Designing an antibody against a TonB C-terminal domain

The surface our antibody covers is a patch of helices and loops, where aromatic rings lie among acidic and basic side chains. It belongs to a TonB C-terminal domain-containing protein from Sphingomonadales. Every structure and binding effect here is predicted by computer, not measured.

Here is the target: MPRTSQSPAAEAPQAYGPAFTPAPGDTPQIAGSGPNGEPLYAARWYRRPYDDELAGYLSTAQGPGWGLIDCRTAPDFRVEDCVVVGESPRGSGLGKAVQAAAWQFKVRPPQRGGRPMVGEWVRIRIDYQLRPRANRFEG

Here is the starting antibody Fv: VH: EVQLVQSGAEVKKPGESLRISCKGSGYTFTRASSTWVRQMPGKGLEWMGRILALINRINYSPSFQGHVTISADKSISTAYLQWSSLKASDTAMYYCARGKDLRDFPLDYWGQGTLVTVSS VL: DIQMTQSPSSLSASVGDRVTITCRASQSIDDHLNWYQQKPGKAPKLLIYAASYLQSGVPSRFSGSGSGTDFTLTISSLQPEDFATYYCQQDYDTSVVTFGQGTKVEIK

Predicted structure:
């Protein structure tokens, strides 16, 4: 499978920091950044919230739809300092509803070289449907 | 600072009712679970069940379902364990513990224990 | 219910010894395994959560490892204050949480 089709006219290399190749088991960094330009990682649930734990928050919004937040990982698989980064439908309030519920979330911190990187930022997506659905992470 | 303070030791006879309590402080009671654990004399720890007071969700171990009632009063941050009819085999130490999340993950603070003695 | 089986049931060791306690789950629980220490006459105390994460304030001589069905608690250099009973506990199936039967550690 050739990889030679990559654009040769790509913009100048991003000066993010020392170049590195992710090791197996490393949490993938994703497009975008945290509020101050921090690296952003794919989120992984340690424990998914139950629907009845979310219901009091999501019912205050005009669903169905989804909310998207970026959060700083904290000890004990918590997240903190969450900011709303999107929602659908626009104007639904789902972003703020998800943000308000985020104290309940248990998310694994990003890993690099087998070590947890508590304090790094992750993106979390919550889908709200009137009937059964799975929670998802956006990568 | 997080504290769980349990009600005092009890001496009872078989067939009597009993309610023991666990008052939490130093944390948001409705953002944590409250869990009851039994330890019979000289034996290990047994998970009895848990309440999430936020939504009044209660889970019981099958071994205790129908024998005990778990409840909570959010207004005073207190969880309860109750028997309608004690048995001699209920003689044990009873601990309450806080689940840091809504489902016992992990049980990071424990009460001092309540000794219940049931004898005729 | 997920059955948790600890080994050994008891052990005696000297100060400075490396002590290893194992816990086996009857089915995979990924890394949803916690370890507690209980000293005589005291309430249990959390040592390790999520198989390998050290609880704040717990000495670094304690460590945990494992995933799936087989888990280990290690005390790298046993101290006199480590005389206690140790319990593993799964919280993978949160509808019925279960503890192991315990391992008593006695200091020679």
């Amino acid at each position: 499978m050739p990889r030679t089709s990559q654009s040769p006219a790509a913009e100048a290399p991003q000066a993010y920091g020392p170049a590195f190749t992710p090791a197996p088991g490393d949490t993938p960094q994703i497009a975008g950044s945290g509020p101050n330009g921090e690296p952003l990682y794919a989120a992984r649930w340690y424990r998914r919230p139950y629907d009845d734990e979310l219901a009091g928050y999501l019912s205050t919004a005009q669903g169905p739809g989804w909310g998207l937040i970026d959060c700083r990982t904290a000890p004990d698989f918590r997240v903190e300092d969450c900011v709303v980064v999107g929602e659908s439908p626009r104007g639904s309030g789902l972003g703020k509803a998800v943000q308000a519920a985020a104290w309940q979330f248990k998310v694994r911190p990003p890993q690099r070289g087998g070590r947890p990187m508590v304090g790094e930022w992750v993106r979390i997506r919550i889908d709200y449907q009137l009937r059964p659905r799975a929670n998802r992470f956006e990568g | 600072e997080v504290q769980l303070v349990q009600s005092g030791a009890e001496v009872k006879k078989p067939g009597e009712s009993l309610r023991i309590s666990c008052k939490g402080s130093g944390y948001t009671f409705t953002r944590a679970s409250s869990t009851w654990v039994r330890q019979m004399p000289g034996k290990g720890l047994e998970w009895m069940g848990r309440i999430l007071a936020l939504i009044n969700r209660i889970n019981y171990s099958p071994s205790f379902q129908g024998h005990v009632t778990i409840s909570a009063d959010k207004s005073i941050s207190t969880a309860y364990l109750q028997w309608s009819s004690l048995k001699a085999s209920d003689t044990a130490m009873y601990y309450c513990a806080r689940g840091k999340d809504l489902r016992d993950f992990p049980l990071d603070y424990w009460g001092q224990g309540t000794l219940v003695t049931v004898s005729s | 219910d997920i059955q948790m089986t600890q080994s050994p049931s008891s052990l005696s060791a000297s100060v400075g010894d490396r002590v290893t306690i194992t816990c086996r789950a009857s089915q995979s629980i990924d890394d949803h395994l916690n370890w507690y220490q209980q000293k005589p006459g005291k309430a249990p105390k959390l040592l390790i959560y999520a198989a390998s994460y050290l609880q704040s304030g717990v000495p670094s001589r304690f460590s945990g490892s494992g995933s799936g069905t087989d888990f280990t608690l290690t005390i790298s250099s046993l101290q006199p204050e480590d005389f206690a009973t140790y319990y593993c506990q799964q919280d993978y199936d949160t509808s019925v949480v279960t503890f192991g039967q315990g391992t008593k550690v006695e200091i020679k």

Numbering runs sequentially along each chain. H: and L: mark the antibody's heavy and light chains, and unprefixed residues are the target's.

Our first trial changes H:arginine 31 to leucine, H:leucine 102 to tyrosine and L:histidine 32 to leucine. Both original heavy-chain residues rest on Trp103, H:Leu102 also meets Gln104, and the histidine hydrogen-bonds to Tyr46. Computationally, this binder compares very unfavorably with the start. No reliable complex emerges, so we cannot say which replacement is responsible.

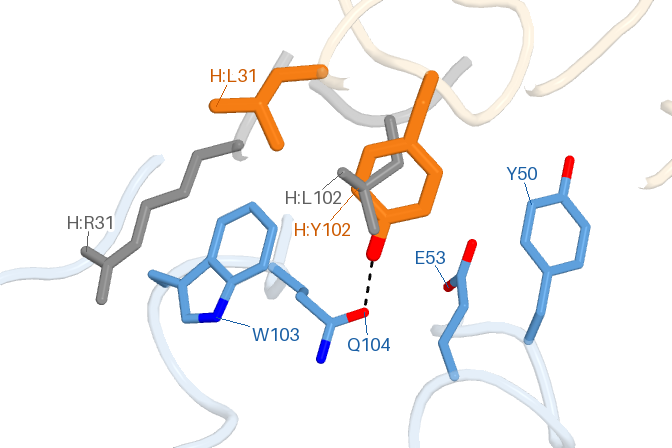
H:leucine 102 to tyrosine and H:arginine 31 to leucine near Trp103 and Gln104, with old side chains gray, new ones orange and target residues blue. In every panel, a dashed line is a polar contact in that particular model; a bond that most other predictions lack is treated as absent in the text.

Next we change only H:leucine 102 to proline, in CDR-H3, where the leucine touches Trp103 and Gln104. Predicted recognition is better, and this becomes the current lead. Proline lies against Trp103 and Lys106, and its compact ring may hold the loop in a suitable shape.

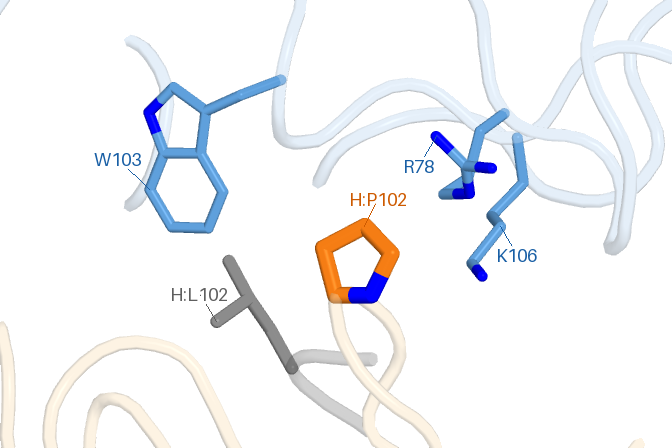
H:leucine 102 to proline near Trp103 and Lys106, with the old binder laid onto the new pose.

In CDR-L3 we change L:aspartate 91 to lysine. The aspartate holds Arg47 through a salt bridge and a backbone hydrogen bond. Following this replacement, the modelled complex shows severely impaired binding. Lysine finds no stable partner and the antibody shifts, probably because a positive charge now stands where Arg47 had a negative one.

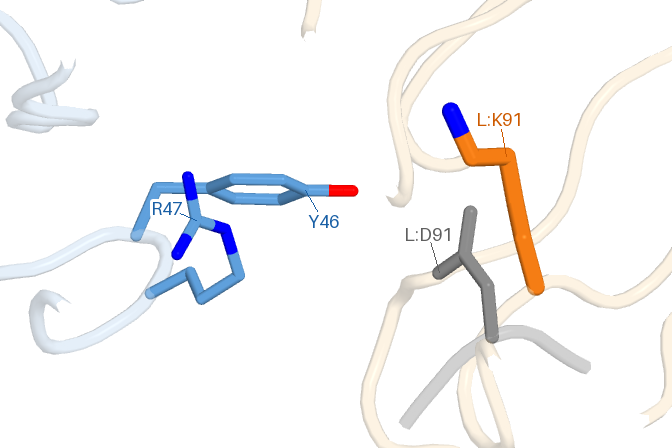
L:aspartate 91 to lysine near Tyr46 and Arg47.

Now we pair L:tyrosine 49 to leucine with L:tyrosine 92 to phenylalanine. The first tyrosine, in the framework, hydrogen-bonds to Asp76 and touches Phe77, while the second grazes Arg47. The binding outlook is likely negative. L:Phe92 still grazes Arg47, but L:Leu49 loses the hydrogen bond and hardly reaches Phe77, making it the likelier cause.

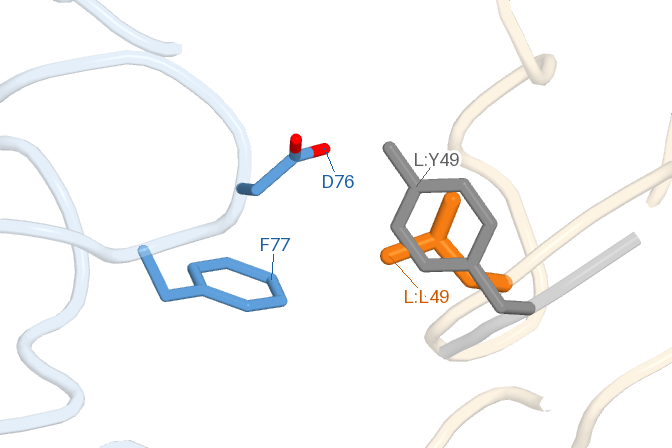
L:tyrosine 49 to leucine near Asp76 and Phe77.

Another trial combines H:arginine 50 to aspartate, L:tyrosine 49 to histidine and L:aspartate 91 to serine. The arginine has no lasting contact, the tyrosine meets Asp76 and Phe77, and the aspartate pairs with Arg47. This variant is expected to lose affinity. L:His49 only brushes its partners and the other two engage nothing consistently, so lost polar bonds may explain the drop.

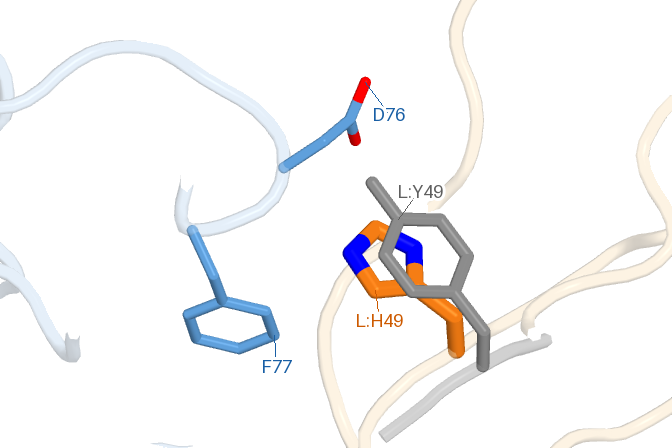
L:tyrosine 49 to histidine near Asp76 and Phe77.

Consider L:histidine 32 to lysine with L:aspartate 91 to glutamine. Both original residues bond to Arg47, and the histidine also bonds to Tyr46. Predicted recognition is far poorer. The lysine keeps a bond to Tyr46's backbone but sits near Arg108, the glutamine is unpartnered, and the antibody moves. Charge repulsion plausibly compounds the missing salt bridge.

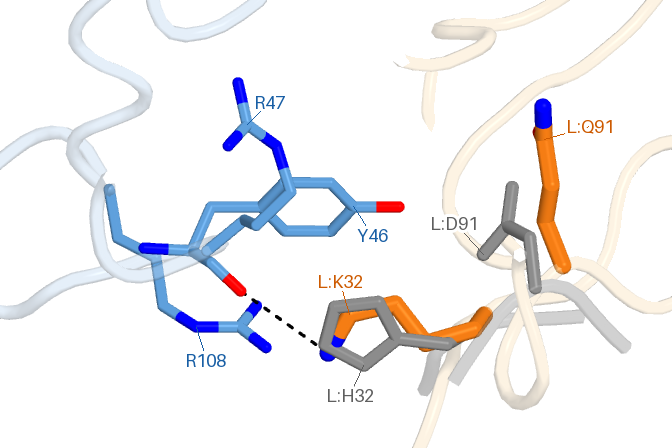
L:histidine 32 to lysine and L:aspartate 91 to glutamine near Tyr46, Arg47 and Arg108.

Over in CDR-H2, we change H:arginine 57 to tyrosine. The arginine leans on Tyr50 and forms salt bridges with Asp52 and Glu53. Following the replacement, computed binding is greatly impaired. There is no trustworthy structure to inspect, but a neutral ring presumably cannot stand in for a positive charge beside two acids.

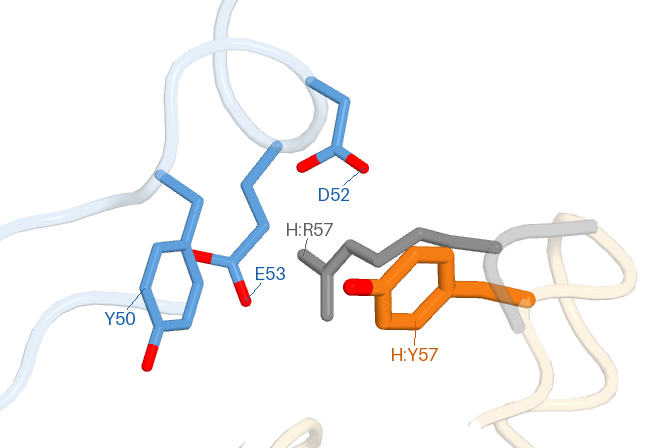
H:arginine 57 to tyrosine near Tyr50, Asp52 and Glu53.

We then combine H:leucine 52 to asparagine, H:lysine 100 to glutamate and H:proline 102 to leucine. Beforehand, the leucine touches Glu53, the lysine pairs with Asp76, and the proline meets Trp103 and Lys106. The binding outlook is likely neutral, and the current lead stays. In a shifted pose, H:Asn52 hydrogen-bonds to Glu53, H:Glu100 pairs with Arg78 and Lys106, and H:Leu102 touches Glu53 and Trp103. These gains may offset bonds lost to Asp76 and Glu53.

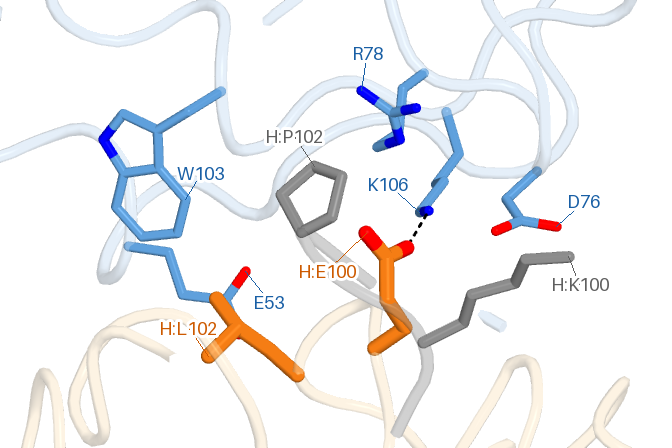
H:proline 102 to leucine and H:lysine 100 to glutamate near Arg78, Trp103 and Lys106, with the old binder laid onto the new pose.

What about H:proline 102 to phenylalanine with L:tyrosine 49 to isoleucine? The proline lies on Trp103 and Lys106, and the tyrosine engages Asp76 and Phe77. This variant is predicted to lose affinity. Phenylalanine meets Glu53 and Trp103, while isoleucine keeps Phe77 but lacks a hydroxyl for Asp76. Either that loss or a looser loop could be responsible.

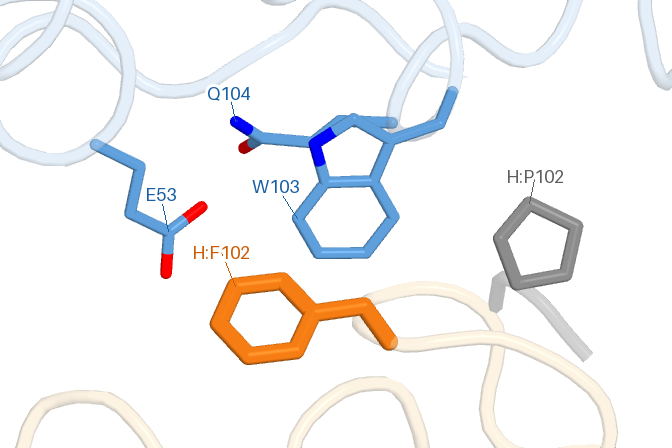
H:proline 102 to phenylalanine near Glu53 and Trp103, with the old binder laid onto the new pose.

Next come H:arginine 31 to isoleucine, H:proline 102 to tryptophan and L:aspartate 91 to tryptophan, replacing two neighbors of Trp103 and a partner of Arg47. Together they are predicted to be strongly affinity-reducing. No dependable pose results, so crowding and the missing acid are only possible explanations.

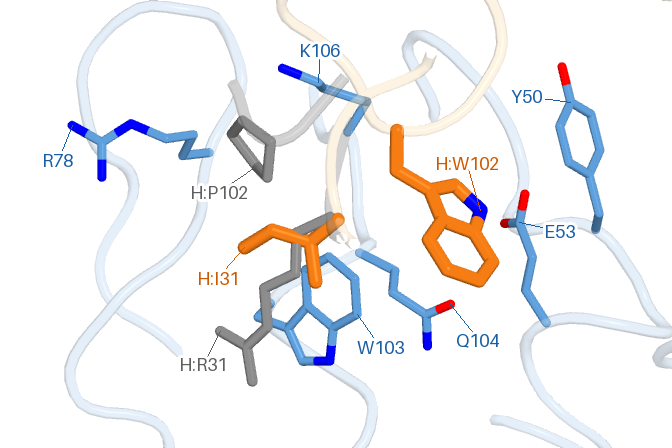
H:proline 102 to tryptophan and H:arginine 31 to isoleucine near Trp103 and Lys106, with the variant laid onto the earlier pose.

We try H:leucine 54 to phenylalanine with L:threonine 94 to glutamine. The leucine contacts Trp103, while the threonine touches Arg47 and hydrogen-bonds to Tyr50. Computationally, this variant binds comparably to the current lead, which we keep. Phenylalanine adds a contact with the target's Tyr57, and glutamine touches Arg47 and Tyr50 without the hydrogen bond, perhaps an even trade.

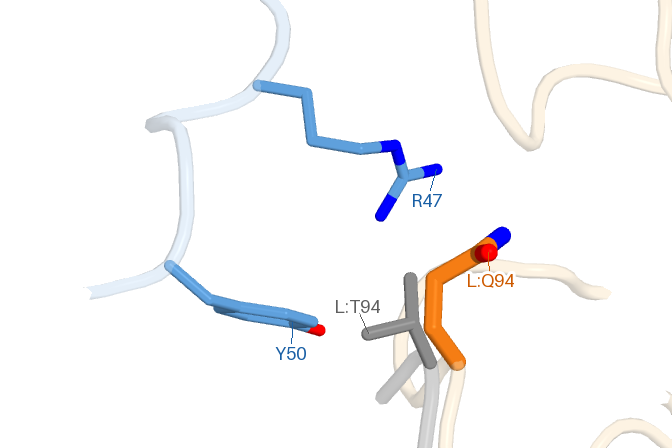
L:threonine 94 to glutamine near Arg47 and Tyr50.

In CDR-L1 we change just L:histidine 32 to tyrosine. The histidine hydrogen-bonds to Arg47 and to both the backbone and side chain of Tyr46. Modelled recognition is poorer. Tyrosine lies against both residues but keeps only the backbone bond, suggesting that packing cannot replace histidine's polar interactions.

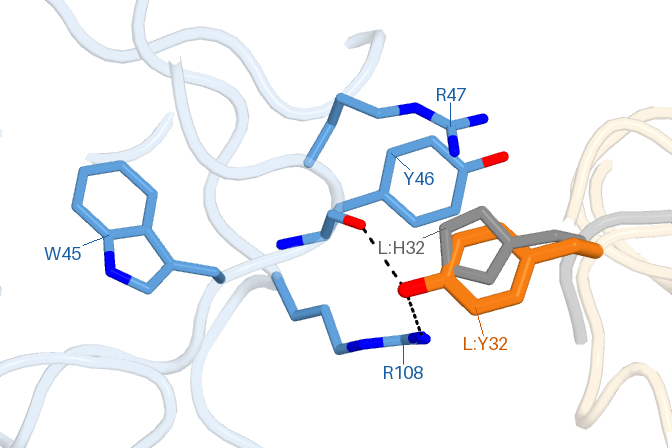
L:histidine 32 to tyrosine near Tyr46 and Arg47.

Now we pair H:leucine 52 to asparagine with H:arginine 103 to leucine. H:Leu52 touches Glu53, and H:Arg103 presses against Arg47 and Lys106. Following these replacements, the complex shows improved predicted binding and becomes the current lead. H:Leu103 settles against Glu53, Trp103 and Gln104, and H:Pro102 gains a backbone bond to Lys106, although L:Asp91 lets go of Arg47. Since H:Asn52 only skims Glu53, relief of charge repulsion is a plausible reason, but neither replacement is tested alone.

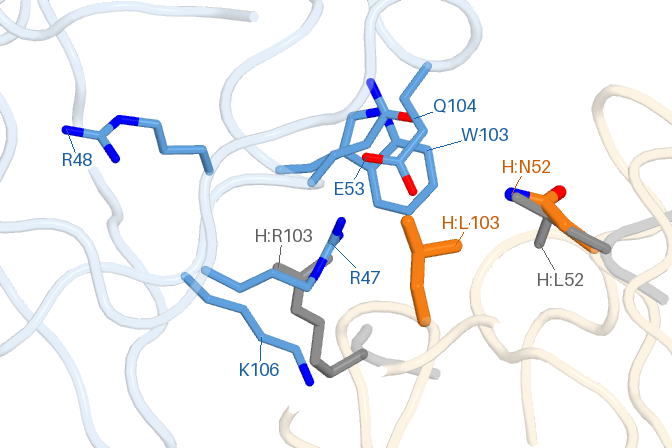
H:arginine 103 to leucine and H:leucine 52 to asparagine near Glu53, Trp103 and Lys106.

From there we change H:leucine 54 to phenylalanine, H:aspartate 104 to tyrosine and L:tyrosine 53 to alanine. The leucine touches Trp103, the aspartate pairs with Arg47 close to Glu53, and the tyrosine covers Phe77. The binding outlook is likely negative. H:Tyr104 contacts Arg47 and Tyr50 and hydrogen-bonds to Glu53, H:Phe54 trades Trp103 for Tyr57, and L:Ala53 loses Phe77. The new contacts apparently fail to repay the lost salt bridge and packing.

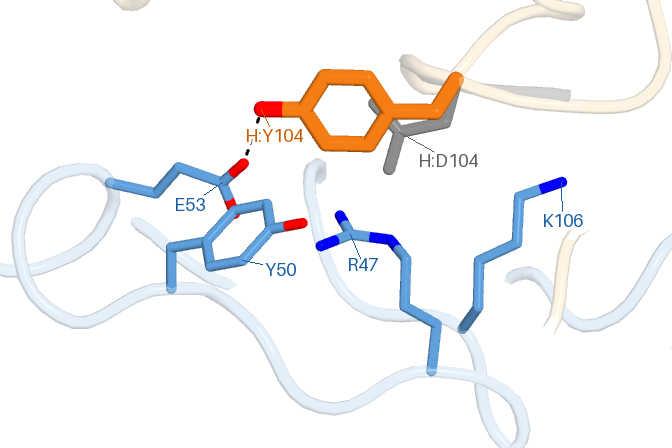
H:aspartate 104 to tyrosine near Arg47, Tyr50 and Glu53.

Take H:phenylalanine 105 to threonine with L:aspartate 91 to isoleucine. The phenylalanine's backbone bonds to Lys106, while the aspartate now merely grazes Tyr46. This variant is expected to lose affinity. Isoleucine also grazes Tyr46, threonine makes no lasting contact, and H:Arg57 loses Tyr50 and Glu53. A rearranged CDR-H3 may contribute, though the contacts do not settle it.

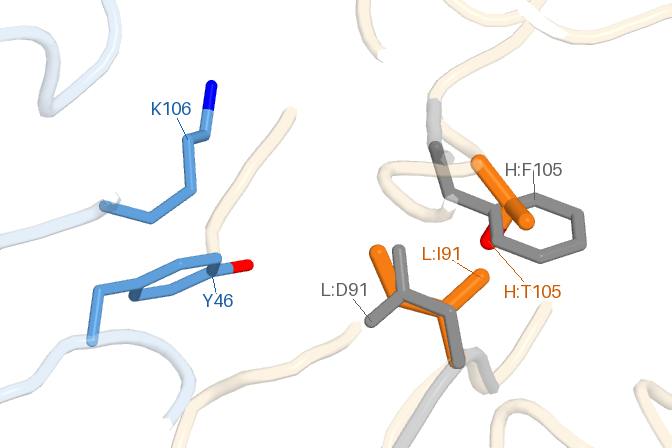
H:phenylalanine 105 to threonine and L:aspartate 91 to isoleucine near Tyr46 and Lys106.

Another trial combines H:serine 34 to isoleucine, H:alanine 53 to proline and H:phenylalanine 105 to tyrosine. Only the phenylalanine has a consistent contact, its backbone bond to Lys106. The combination is predicted to be affinity-enhancing and becomes the current lead. H:Tyr105 rests on Arg47, and hydrogen bonds form from H:Asn52 to Glu53 and from L:His32 to Arg47, though H:Arg57 loses its bridge to Glu53. H:Ile34 and H:Pro53 stay off the target but may shape their loops, so we cannot assign the credit.

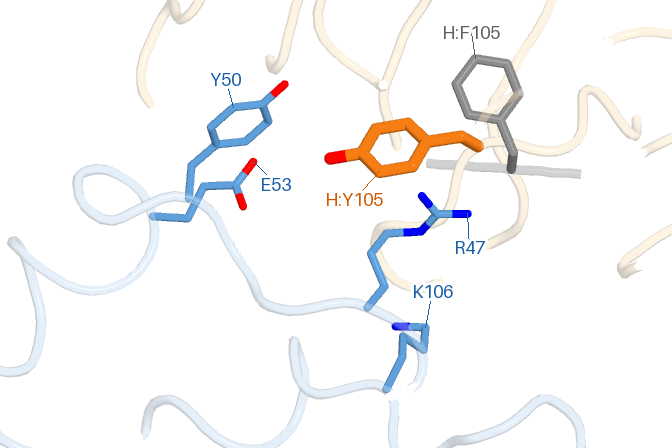
H:phenylalanine 105 to tyrosine near Arg47 and Lys106.

We then change H:tyrosine 105 to methionine, replacing the ring that rests on Arg47. This variant is predicted to lose affinity. Methionine makes the backbone bond to Lys106, but the Arg47 packing and both newly gained hydrogen bonds disappear. This suggests that tyrosine helps organize the interface, perhaps through an aromatic ring's attraction to arginine.

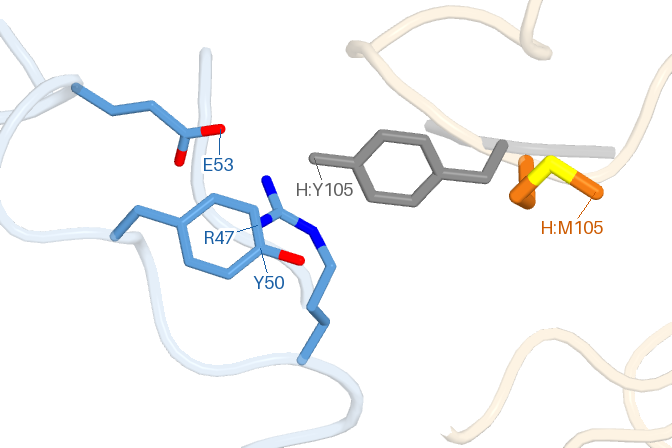
H:tyrosine 105 to methionine near Arg47, Tyr50 and Glu53.

The best design overall therefore carries H:Ile34, H:Asn52, H:Pro53, H:Pro102, H:Leu103 and H:Tyr105, with the light chain unchanged. Its predicted binding is far better than the start's, and its interface is modelled with confidence.

Here is its sequence: VH: EVQLVQSGAEVKKPGESLRISCKGSGYTFTRASITWVRQMPGKGLEWMGRINPLINRINYSPSFQGHVTISADKSISTAYLQWSSLKASDTAMYYCARGKDPLDYPLDYWGQGTLVTVSS VL: DIQMTQSPSSLSASVGDRVTITCRASQSIDDHLNWYQQKPGKAPKLLIYAASYLQSGVPSRFSGSGSGTDFTLTISSLQPEDFATYYCQQDYDTSVVTFGQGTKVEIK

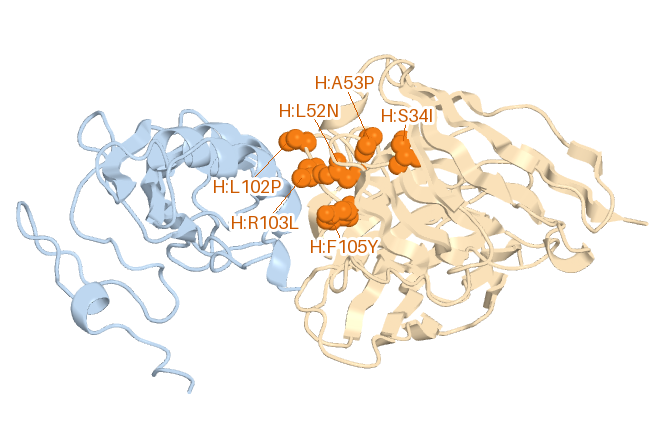
The whole final complex, with the target pale blue, the binder pale orange and side chains that differ from the start as orange spheres.

So what does this target want? Around Trp103, Gln104 and Lys106, the predictions favor modest nonpolar side chains, namely H:Leu54, H:Pro102 and H:Leu103, with the CDR-H3 backbone bonding to Lys106. Around Arg47 they favor the acids H:Asp104 and L:Asp91, the ring of H:Tyr105, and the hydrogen bonds of L:His32, which also holds Tyr46. At Asp52 and Glu53 they favor the positive H:Arg57 and the polar H:Asn52, and at Asp76 and Phe77 the rings of L:Tyr49 and L:Tyr53.

They argue against putting positive charge beside Arg47, Lys106 or Arg108, removing the charge of H:Arg57, or giving up the ring of H:Tyr105. Large aromatics in place of H:Pro102 and substitutes for L:Tyr49 also fare poorly, though we see those only in combination with other replacements.